The target was a bacterial 2,3-diphosphoglycerate-dependent phosphoglycerate mutase.

Target sequence: MKIYLIRHGESQSNYDKKQGNNYFCGQLDVPLTEKGTRDAQFLQSYFDKHRVQQIYLSDLQRTRQTYNAIFDKDIPAETTALLRERSLGIFEGLHVEDVEQQSEYTHFFNDDNYREFRHSFTQKAPEGESYEDVLARVQHFFEQEVDKSLDSIAIVAHQVVIRCIFVYLGYETKAQVIDKKIENCKPYYVEL

Starting nanobody, numbered sequentially like the target and not by an antibody scheme: EVQLVESGGGLVQAGGSLRLSCAASGRTSGTYWMGWFRQAPGKERTFVARIEWADGTTYYADSVKGRFTISRDNAKNTVYLQMNSLKPEDTAIYYCAAFASTASGSFTTYWGQGTQVTVSS

Predicted complex (target, then binder):
């Protein structure tokens, strides 16, 4: 089975972070920017050439908007919460500086760029998810929701989800995947 | 662009209850969540509770979980904080907050003026 993995186009939270407006996104249902939509539209010709039989996508707005910009409506598509980005629980929509000032959360910010929290297979924000929690959802998605009789599919999702798909399919180890940059609107090709 | 007005603060004895209200007005269509923060004397402002505007999912700081309940009335653009089993440590200025899109499409937190809650022993 051929699998094309697509991270959504530039979202408003991606843009806001670049402008110094840094809040935790996770499963916040933020939209694409105009640039994010235009970048997704450039993939139309790619998928006209690499036509898929079924599309699976996260039910979040930014992945729906990316799907709508790329794909012909005559291809079957299914949305699922199993492909949502890593939940950041309590922290979603809070500015990073506001969270790091709270004494009960300062331990998440003990290293440069809070890398151990931000990319941990085991750590999670209160009421949030670790990478291992997302990996478990990815396993369930492939085992219970993917039609394995198909020859080619596309998955429109998020950075952590796509990283966990690479781990699940054996393309990356847990240790290596946290350094793998997943670019917006770039097709990644894998086989199941 | 979003204006927030808190009410319901006051003086209460330990073990007592208060209910805070926050009414939102102005440009409210882009609101993602509303919630409460508090600032004790000489301390930084800290998270208390929030409610997602679309689906009503709630989140609480550990220090208030089980004692405080956040709720909403979407028709009135209002959130409530029911505070039970109050402790002297809950003494603070309570700020309503809304996380919402601006007219330019960026997201920010809007703040109310705050309401004083004082819990005496």
């Amino acid at each position: 089975m051929k699998i094309y993995l697509i991270r959504h186009g530039e979202s408003q939270s991606n843009y806001d972070k670049k402008q110094g407006n840094n809040y935790f996104c996770g499963q916040l249902d933020v939209p694409l920017t105009e640039k994010g939509t235009r970048d997704a539209q450039f993939l139309q010709s790619y998928f006209d050439k690499h036509r898929v039989q079924q599309i699976y996508l996260s039910d979040l707005q930014r992945t729906r908007q990316t799907y709508n910009a790329i794909f012909d409506k005559d291809i079957p598509a299914e949305t699922t919460a199993l492909l949502r980005e890593r939940s950041l629980g309590i922290f979603e929509g809070l500015h990073v500086e506001d969270v790091e000032q709270q004494s009960e959360y300062t331990h998440f910010f003990n290293d440069d760029n809070y890398r151990e929290f931000r990319h941990s297979f085991t750590q999670k924000a209160p009421e949030g998810e670790s990478y291992e929690d997302v990996l478990a959802r990815v396993q369930h998605f492939f085992e219970q929701e993917v039609d394995k009789s198909l020859d080619s599919i596309a998955i429109v999702a998020h950075q952590v989800v796509i990283r966990c798909i690479f781990v699940y399919l054996g393309y990356e180890t847990k240790a290596q995947v946290i350094d793998k940059k997943i670019e917006n609107c770039k097709p990644y090709y894998v086989e199941l | 662009e979003v204006q927030l007005v808190e009410s319901g603060g006051g003086l209460v004895q330990a073990g007592g209850s208060l209910r805070l209200s926050c009414a939102a007005s102005g440009r409210t269509s882009g609101t993602y969540w509303m919630g409460w923060f508090r600032q004790a004397p000489g301390k930084e402002r800290t998270f208390v509770a929030r409610i997602e505007w679309a689906d009503g999912t709630t989140y609480y700081a550990d220090s208030v979980k089980g004692r405080f309940t956040i709720s909403r009335d979407n028709a009135k653009n209002t959130v409530y904080l029911q505070m039970n089993s109050l402790k002297p440590e809950d003494t603070a200025i309570y700020y309503c907050a809304a996380f919402a899109s601006t007219a330019s499409g960026s997201f920010t937190t809007y703040w109310g003026q705050g309401t004083q809650v004082t819990v005496s022993s």

All structures and outcomes described here were computed predictions, and none was measured in a laboratory.

## Round 1: Position 32

The first substitution changed the nanobody's tyrosine 32 to tryptophan. The tyrosine, in CDR1, lay against Leu28, Asp29 and Val30 in a target loop and formed a hydrogen bond with the backbone of Asp29.

The variant ranked far worse, and the starting sequence remained the working design. No reliable binding arrangement was predicted, so there were no new contacts to examine. The larger indole ring may have been hard to fit against this loop.

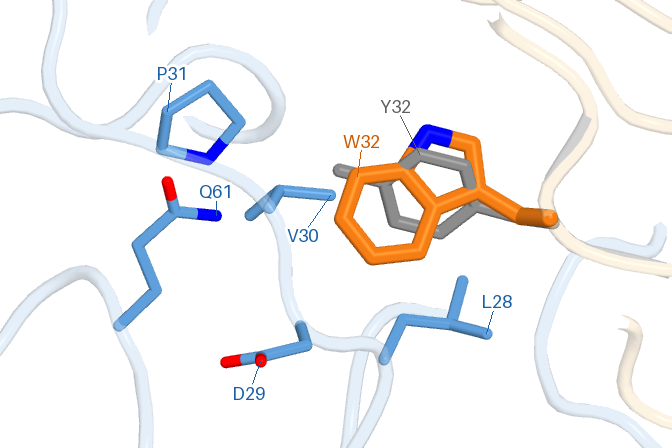
Tyrosine 32 to tryptophan near the target's Leu28, Asp29, Val30 and Pro31, with the old side chain in gray, the new one in orange and target residues in blue. Each close-up shows one of several predicted models, with close polar atoms joined by dashes; only those that persist from model to model count as bonds in the text.

## Round 2: Position 99

In CDR3, phenylalanine 99 was changed to leucine. Its ring had rested on the target's Tyr23, Leu28 and Gly93.

This was a much poorer predicted binder and was set aside. Again the complex could not be modelled with confidence. Leucine is hydrophobic but lacks a broad aromatic face, which may have mattered with the rest of the interface as it then stood.

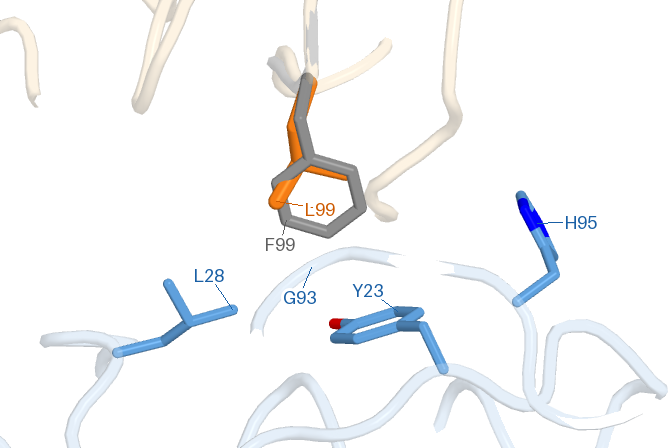
Phenylalanine 99 to leucine, with the target's Tyr23, Leu28, Gly93 and His95.

## Round 3: Position 108

Next came threonine 108 to arginine, also in CDR3. The threonine only grazed the target's His95.

The substitution ranked worse and was not kept. Arginine reached the target's Asn21, and the nanobody's Arg50 gained a contact with the target's Ile90. These additions did not explain the decline, although the long, charged side chain had found no acidic partner.

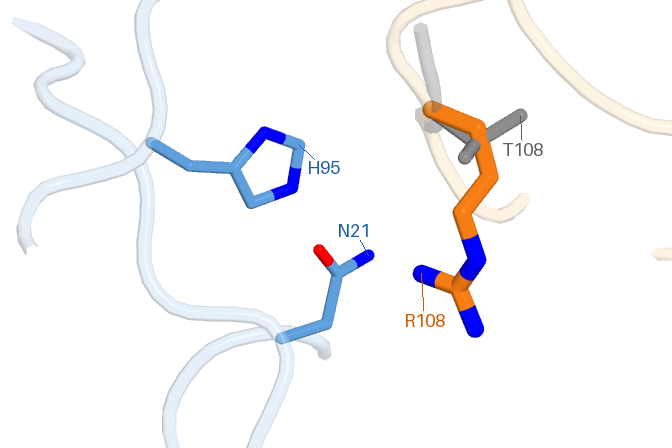
Threonine 108 to arginine, with the target's Asn21 and His95.

## Round 4: Positions 106 and 107

Two CDR3 substitutions were made together, serine 106 to glycine and phenylalanine 107 to leucine. The serine had hydrogen-bonded to Asp16 in a target helix. The phenylalanine had touched the target's Gln12, Tyr23, Val30 and Pro31, while its backbone bonded to Asp16 and Asn21.

The pair ranked better and became the working design. Gly106 lost the hydrogen bond and only brushed Gln12 and Asp16. Leu107 kept the backbone bonds and the packing against Gln12 and Tyr23, but gave up Val30 and Pro31. Elsewhere, the nanobody's Phe37 lost touch with the target's Leu94. Less contact thus accompanied a better result, perhaps because the loop settled more easily, but this round could not separate the two substitutions.

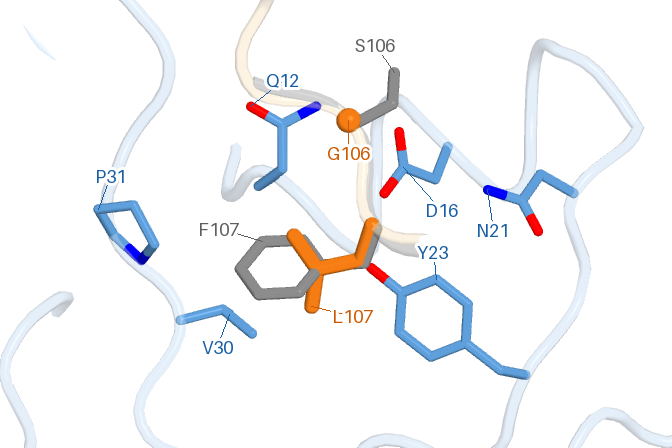
Serine 106 to glycine and phenylalanine 107 to leucine, with the target's Gln12, Asp16, Asn21, Tyr23, Val30 and Pro31.

## Round 5: Position 108

Threonine 108 to arginine was tried in the altered loop, where the threonine had no persistent contact with the target.

The result was a poorer predicted binder, so threonine stayed. Arginine made no lasting contact either. Any cost was probably indirect, such as an effect on the shape of CDR3.

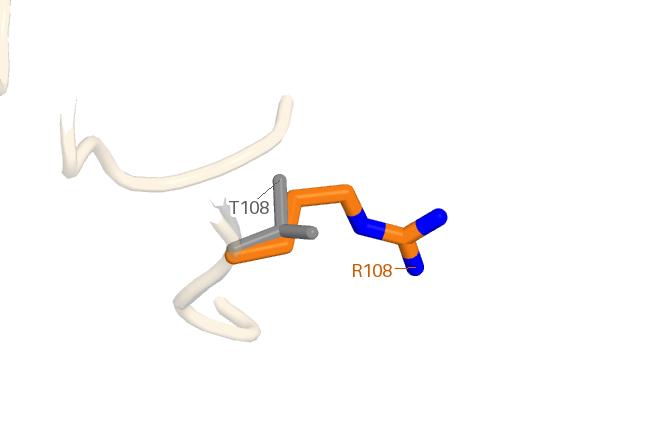
Threonine 108 to arginine, with no target residue near enough to be shown.

## Round 6: Position 99

Phenylalanine 99 to leucine was also revisited. In the working design, the ring lay against the target's Tyr23 and Gly93.

The variant ranked far worse and was dropped. Leucine touched Leu28 and Gly93 but not Tyr23. Losing the contact between aromatic rings may have been costly in this version of the nanobody.

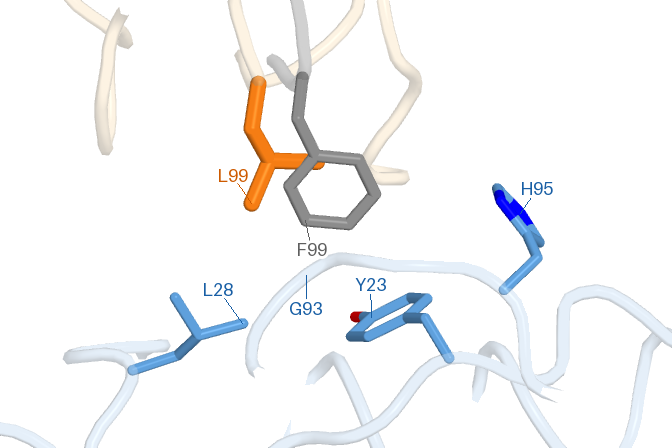
Phenylalanine 99 to leucine beside the target's Tyr23, Leu28, Gly93 and His95.

## Round 7: Position 106

Changing glycine 106 to serine restored the original residue. The glycine had made only glancing contact with the target's Gln12 and Asp16.

A better predicted binder resulted, and it became the working design. Serine recovered its hydrogen bond to Asp16, and the nanobody's Thr109 gained one to the target's His95. A hydroxyl suits a neighboring carboxylate, and serine may also have steadied the loop, being less flexible than glycine. The design now differed from the start only by Leu107, so the gain in round 4 could be credited to that leucine.

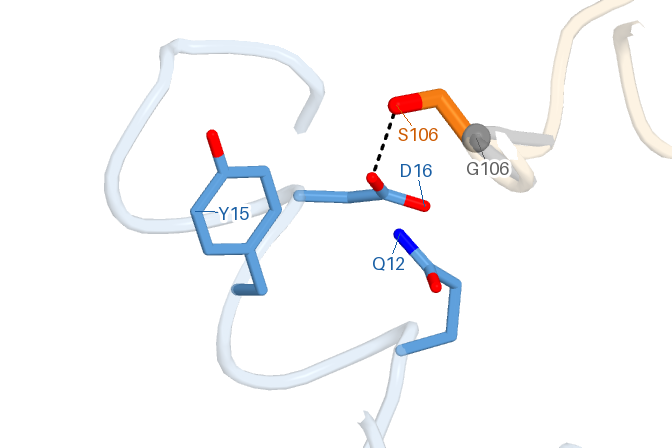
Glycine 106 to serine, with the target's Gln12, Tyr15 and Asp16.

## Round 8: Positions 107 and 108

This round combined leucine 107 to tyrosine with threonine 108 to proline. The leucine had packed against the target's Gln12 and Tyr23 and bonded through its backbone to Asp16 and Asn21. The threonine had no regular partner.

The combination ranked far worse and was discarded. No dependable model of the complex emerged. Tyrosine might have crowded the site, or proline, which restricts the backbone, might have distorted the loop. Neither could be blamed alone.

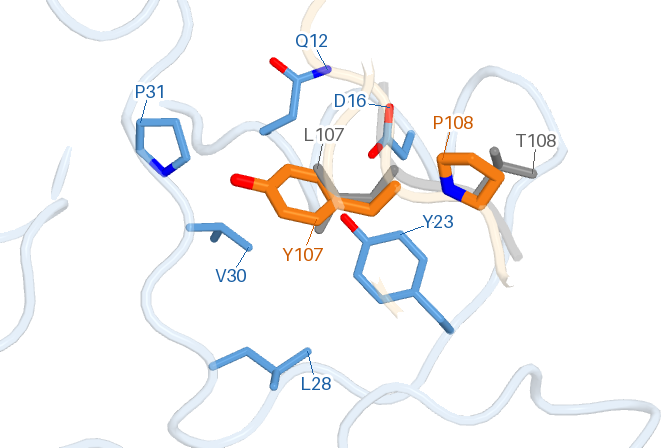
Leucine 107 to tyrosine and threonine 108 to proline, with the target's Gln12, Asp16, Tyr23, Leu28, Val30 and Pro31.

## Round 9: Position 32

Tyrosine 32 to tryptophan was tested again, with the tyrosine now resting on the target's Leu28 and Val30.

It ranked worse, and tyrosine was retained. Tryptophan spread across Leu28, Asp29, Val30 and Pro31, but the nanobody's Arg50 lost its hydrogen bond to the backbone of the target's Ile90. The larger ring may have shifted the nanobody, gaining local contact at the expense of fit elsewhere.

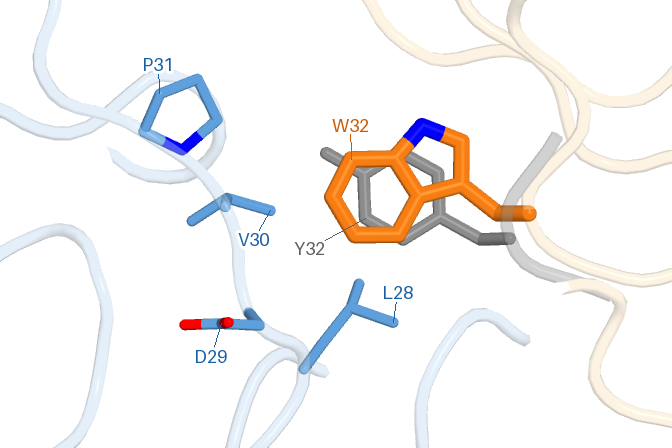
Tyrosine 32 to tryptophan beside the target's Leu28, Asp29, Val30 and Pro31.

## Round 10: Position 50

In CDR2, arginine 50 was changed to lysine. The arginine had donated hydrogen bonds to the backbone of Gly89, Ile90 and Glu92 in a target loop.

The lysine variant ranked better and was carried forward as the working design. It kept the bonds to Ile90 and Glu92, lost the one to Gly89, and packed against Ile90. The nanobody's Phe99 also lost a contact with the target's Leu28. Both arginine and lysine offer a positive group to backbone carbonyls, but the compact amine of lysine may have fitted this loop more comfortably.

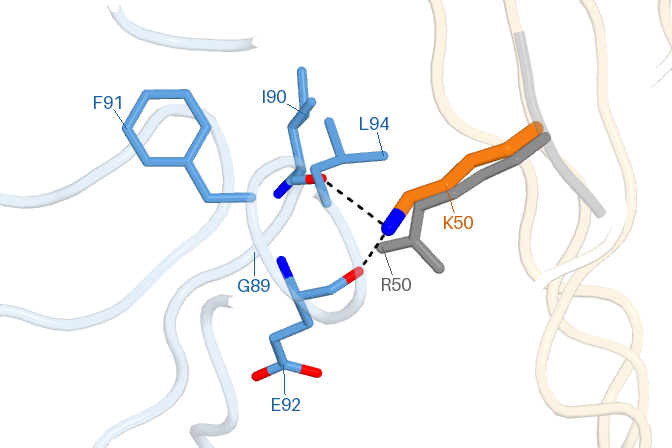
Arginine 50 to lysine, with the target's Gly89, Ile90, Phe91, Glu92 and Leu94.

## Round 11: Positions 59 and 107

Tyrosine 59 to lysine, in CDR2, was paired with leucine 107 to valine. The tyrosine had covered the target's Gly89, Ile90 and Glu127. The leucine had lain against Gln12 and Tyr23, with backbone bonds to Asp16 and Asn21.

Together they gave a poorer predicted binder, and neither was kept. Lys59 touched Ile90 and formed a salt bridge with Glu127, while the nanobody's Ser63 gained a backbone hydrogen bond with the target's Glu104. Val107, however, held only Tyr23 and Asn21, and the hydrogen bonds from the nanobody's Ser106 and Thr109 disappeared. The shorter, beta-branched valine may have unsettled CDR3, though the lysine could also have contributed.

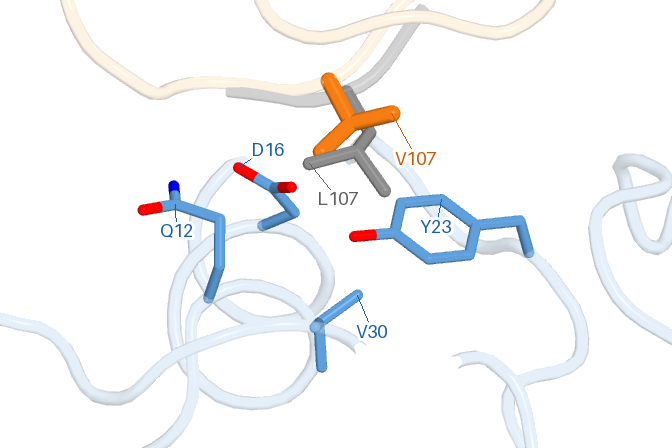
Leucine 107 to valine, with the target's Gln12, Asp16, Tyr23 and Val30.

## Round 12: Position 58

The next substitution was threonine 58 to histidine, at a CDR2 position that scarcely reached the target's Glu127.

The ranking was essentially unchanged, and the working design stood. Histidine found no consistent partner, suggesting that this side chain lay outside the functional interface.

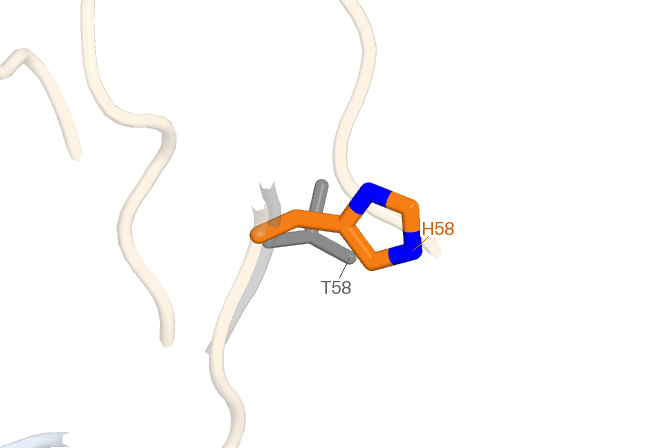
Threonine 58 to histidine, with no target residue close enough to appear.

## Round 13: Position 106

Serine 106 to histidine replaced the hydroxyl that bonded to the target's Asp16.

The variant was a comparable predicted binder, so serine remained. Histidine hydrogen-bonded to both Gln12 and Asp16 and leaned on the target's Tyr15. The bond to Asp16, shared by serine and histidine but absent with glycine, seemed to matter more than the additional contacts.

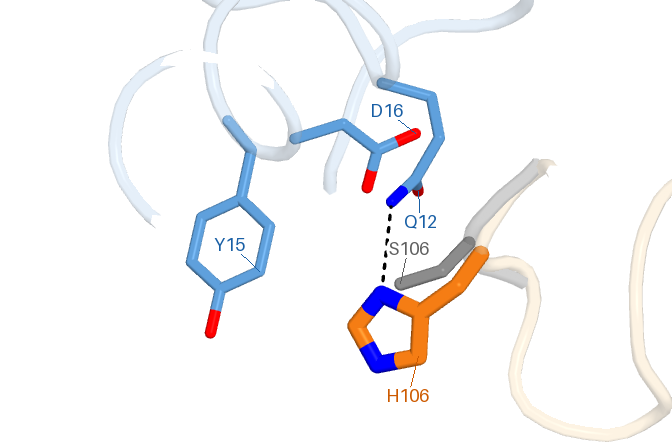
Serine 106 to histidine, with the target's Gln12, Tyr15 and Asp16.

## Round 14: Position 99

Phenylalanine 99 to leucine was now made alongside Lys50, Ser106 and Leu107. The ring still touched the target's Tyr23 and Gly93.

This time the variant ranked about the same, and it was not adopted. As in round 6, leucine exchanged Tyr23 for Leu28. The nanobody's Asp62 also lost its backbone bond with the target's Glu104, and Leu107 lost contact with Gln12. The contacts did not explain the new tolerance. Perhaps improvements elsewhere had made the interface less dependent on the ring.

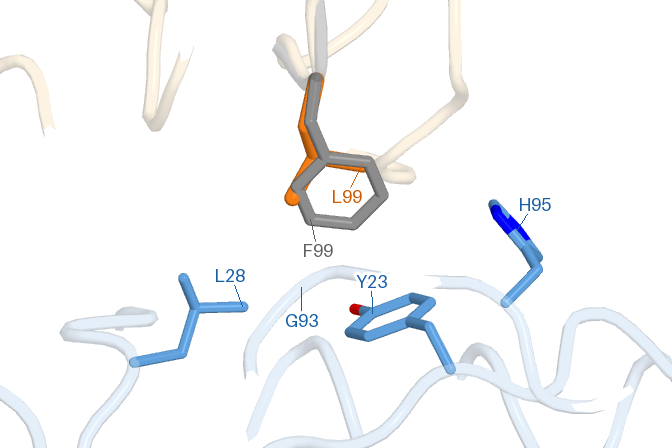
Phenylalanine 99 to leucine among the target's Tyr23, Leu28, Gly93 and His95.

## Round 15: Position 59

Tyrosine 59 to leucine removed the ring that lay over the target's Gly89, Ile90 and Glu127.

The variant ranked roughly level with the working design, which kept its tyrosine. Leucine lost Gly89 but still reached Ile90 and Glu127, so nonpolar packing appeared sufficient here without a ring or hydroxyl.

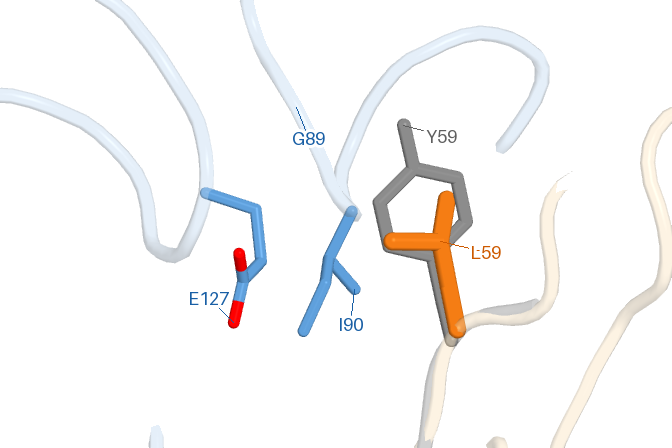
Tyrosine 59 to leucine, with the target's Gly89, Ile90 and Glu127.

## The final design

The best design was the one from round 10, carrying arginine 50 to lysine and phenylalanine 107 to leucine. It ranked far better than the start, and its interface was predicted with confidence.

Final sequence: EVQLVESGGGLVQAGGSLRLSCAASGRTSGTYWMGWFRQAPGKERTFVAKIEWADGTTYYADSVKGRFTISRDNAKNTVYLQMNSLKPEDTAIYYCAAFASTASGSLTTYWGQGTQVTVSS

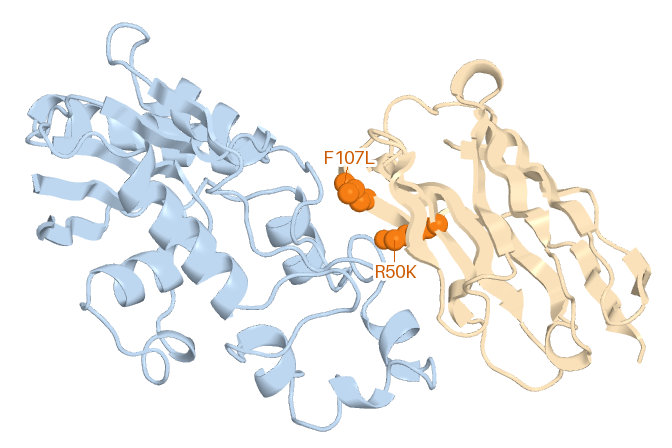
The whole final complex, with the target in pale blue, the nanobody in pale orange and the side chains that differ from the start as orange spheres.

The predictions favored a CDR3 anchored at the target's Asp16, Asn21 and Tyr23, using a hydrogen-bonding side chain at 106, either serine or histidine, and leucine in preference to phenylalanine at 107. Lysine was favored at 50, facing the backbone of the target's Ile90 and Glu92. Tyrosine suited position 32 against Leu28 and Val30, and either tyrosine or leucine served at 59 over Ile90. Phenylalanine was the safer choice at 99, since leucine was tolerated only in the best design.

Other modelled contacts were never tested by substitution. The nanobody's Trp33 and Phe47 covered the target's Leu94, Lys65 paired with the target's Glu127, Thr109 bonded to its His95, and framework residues 44 to 47 met its Gln101 and Gln102.

The predictions disfavored tryptophan at 32, glycine at 106 and arginine at 108, as well as Tyr107 combined with Pro108 and Lys59 combined with Val107. Overall, they favored moderately sized side chains that preserved the hydrogen bonds to the target over larger ones that merely touched more of it.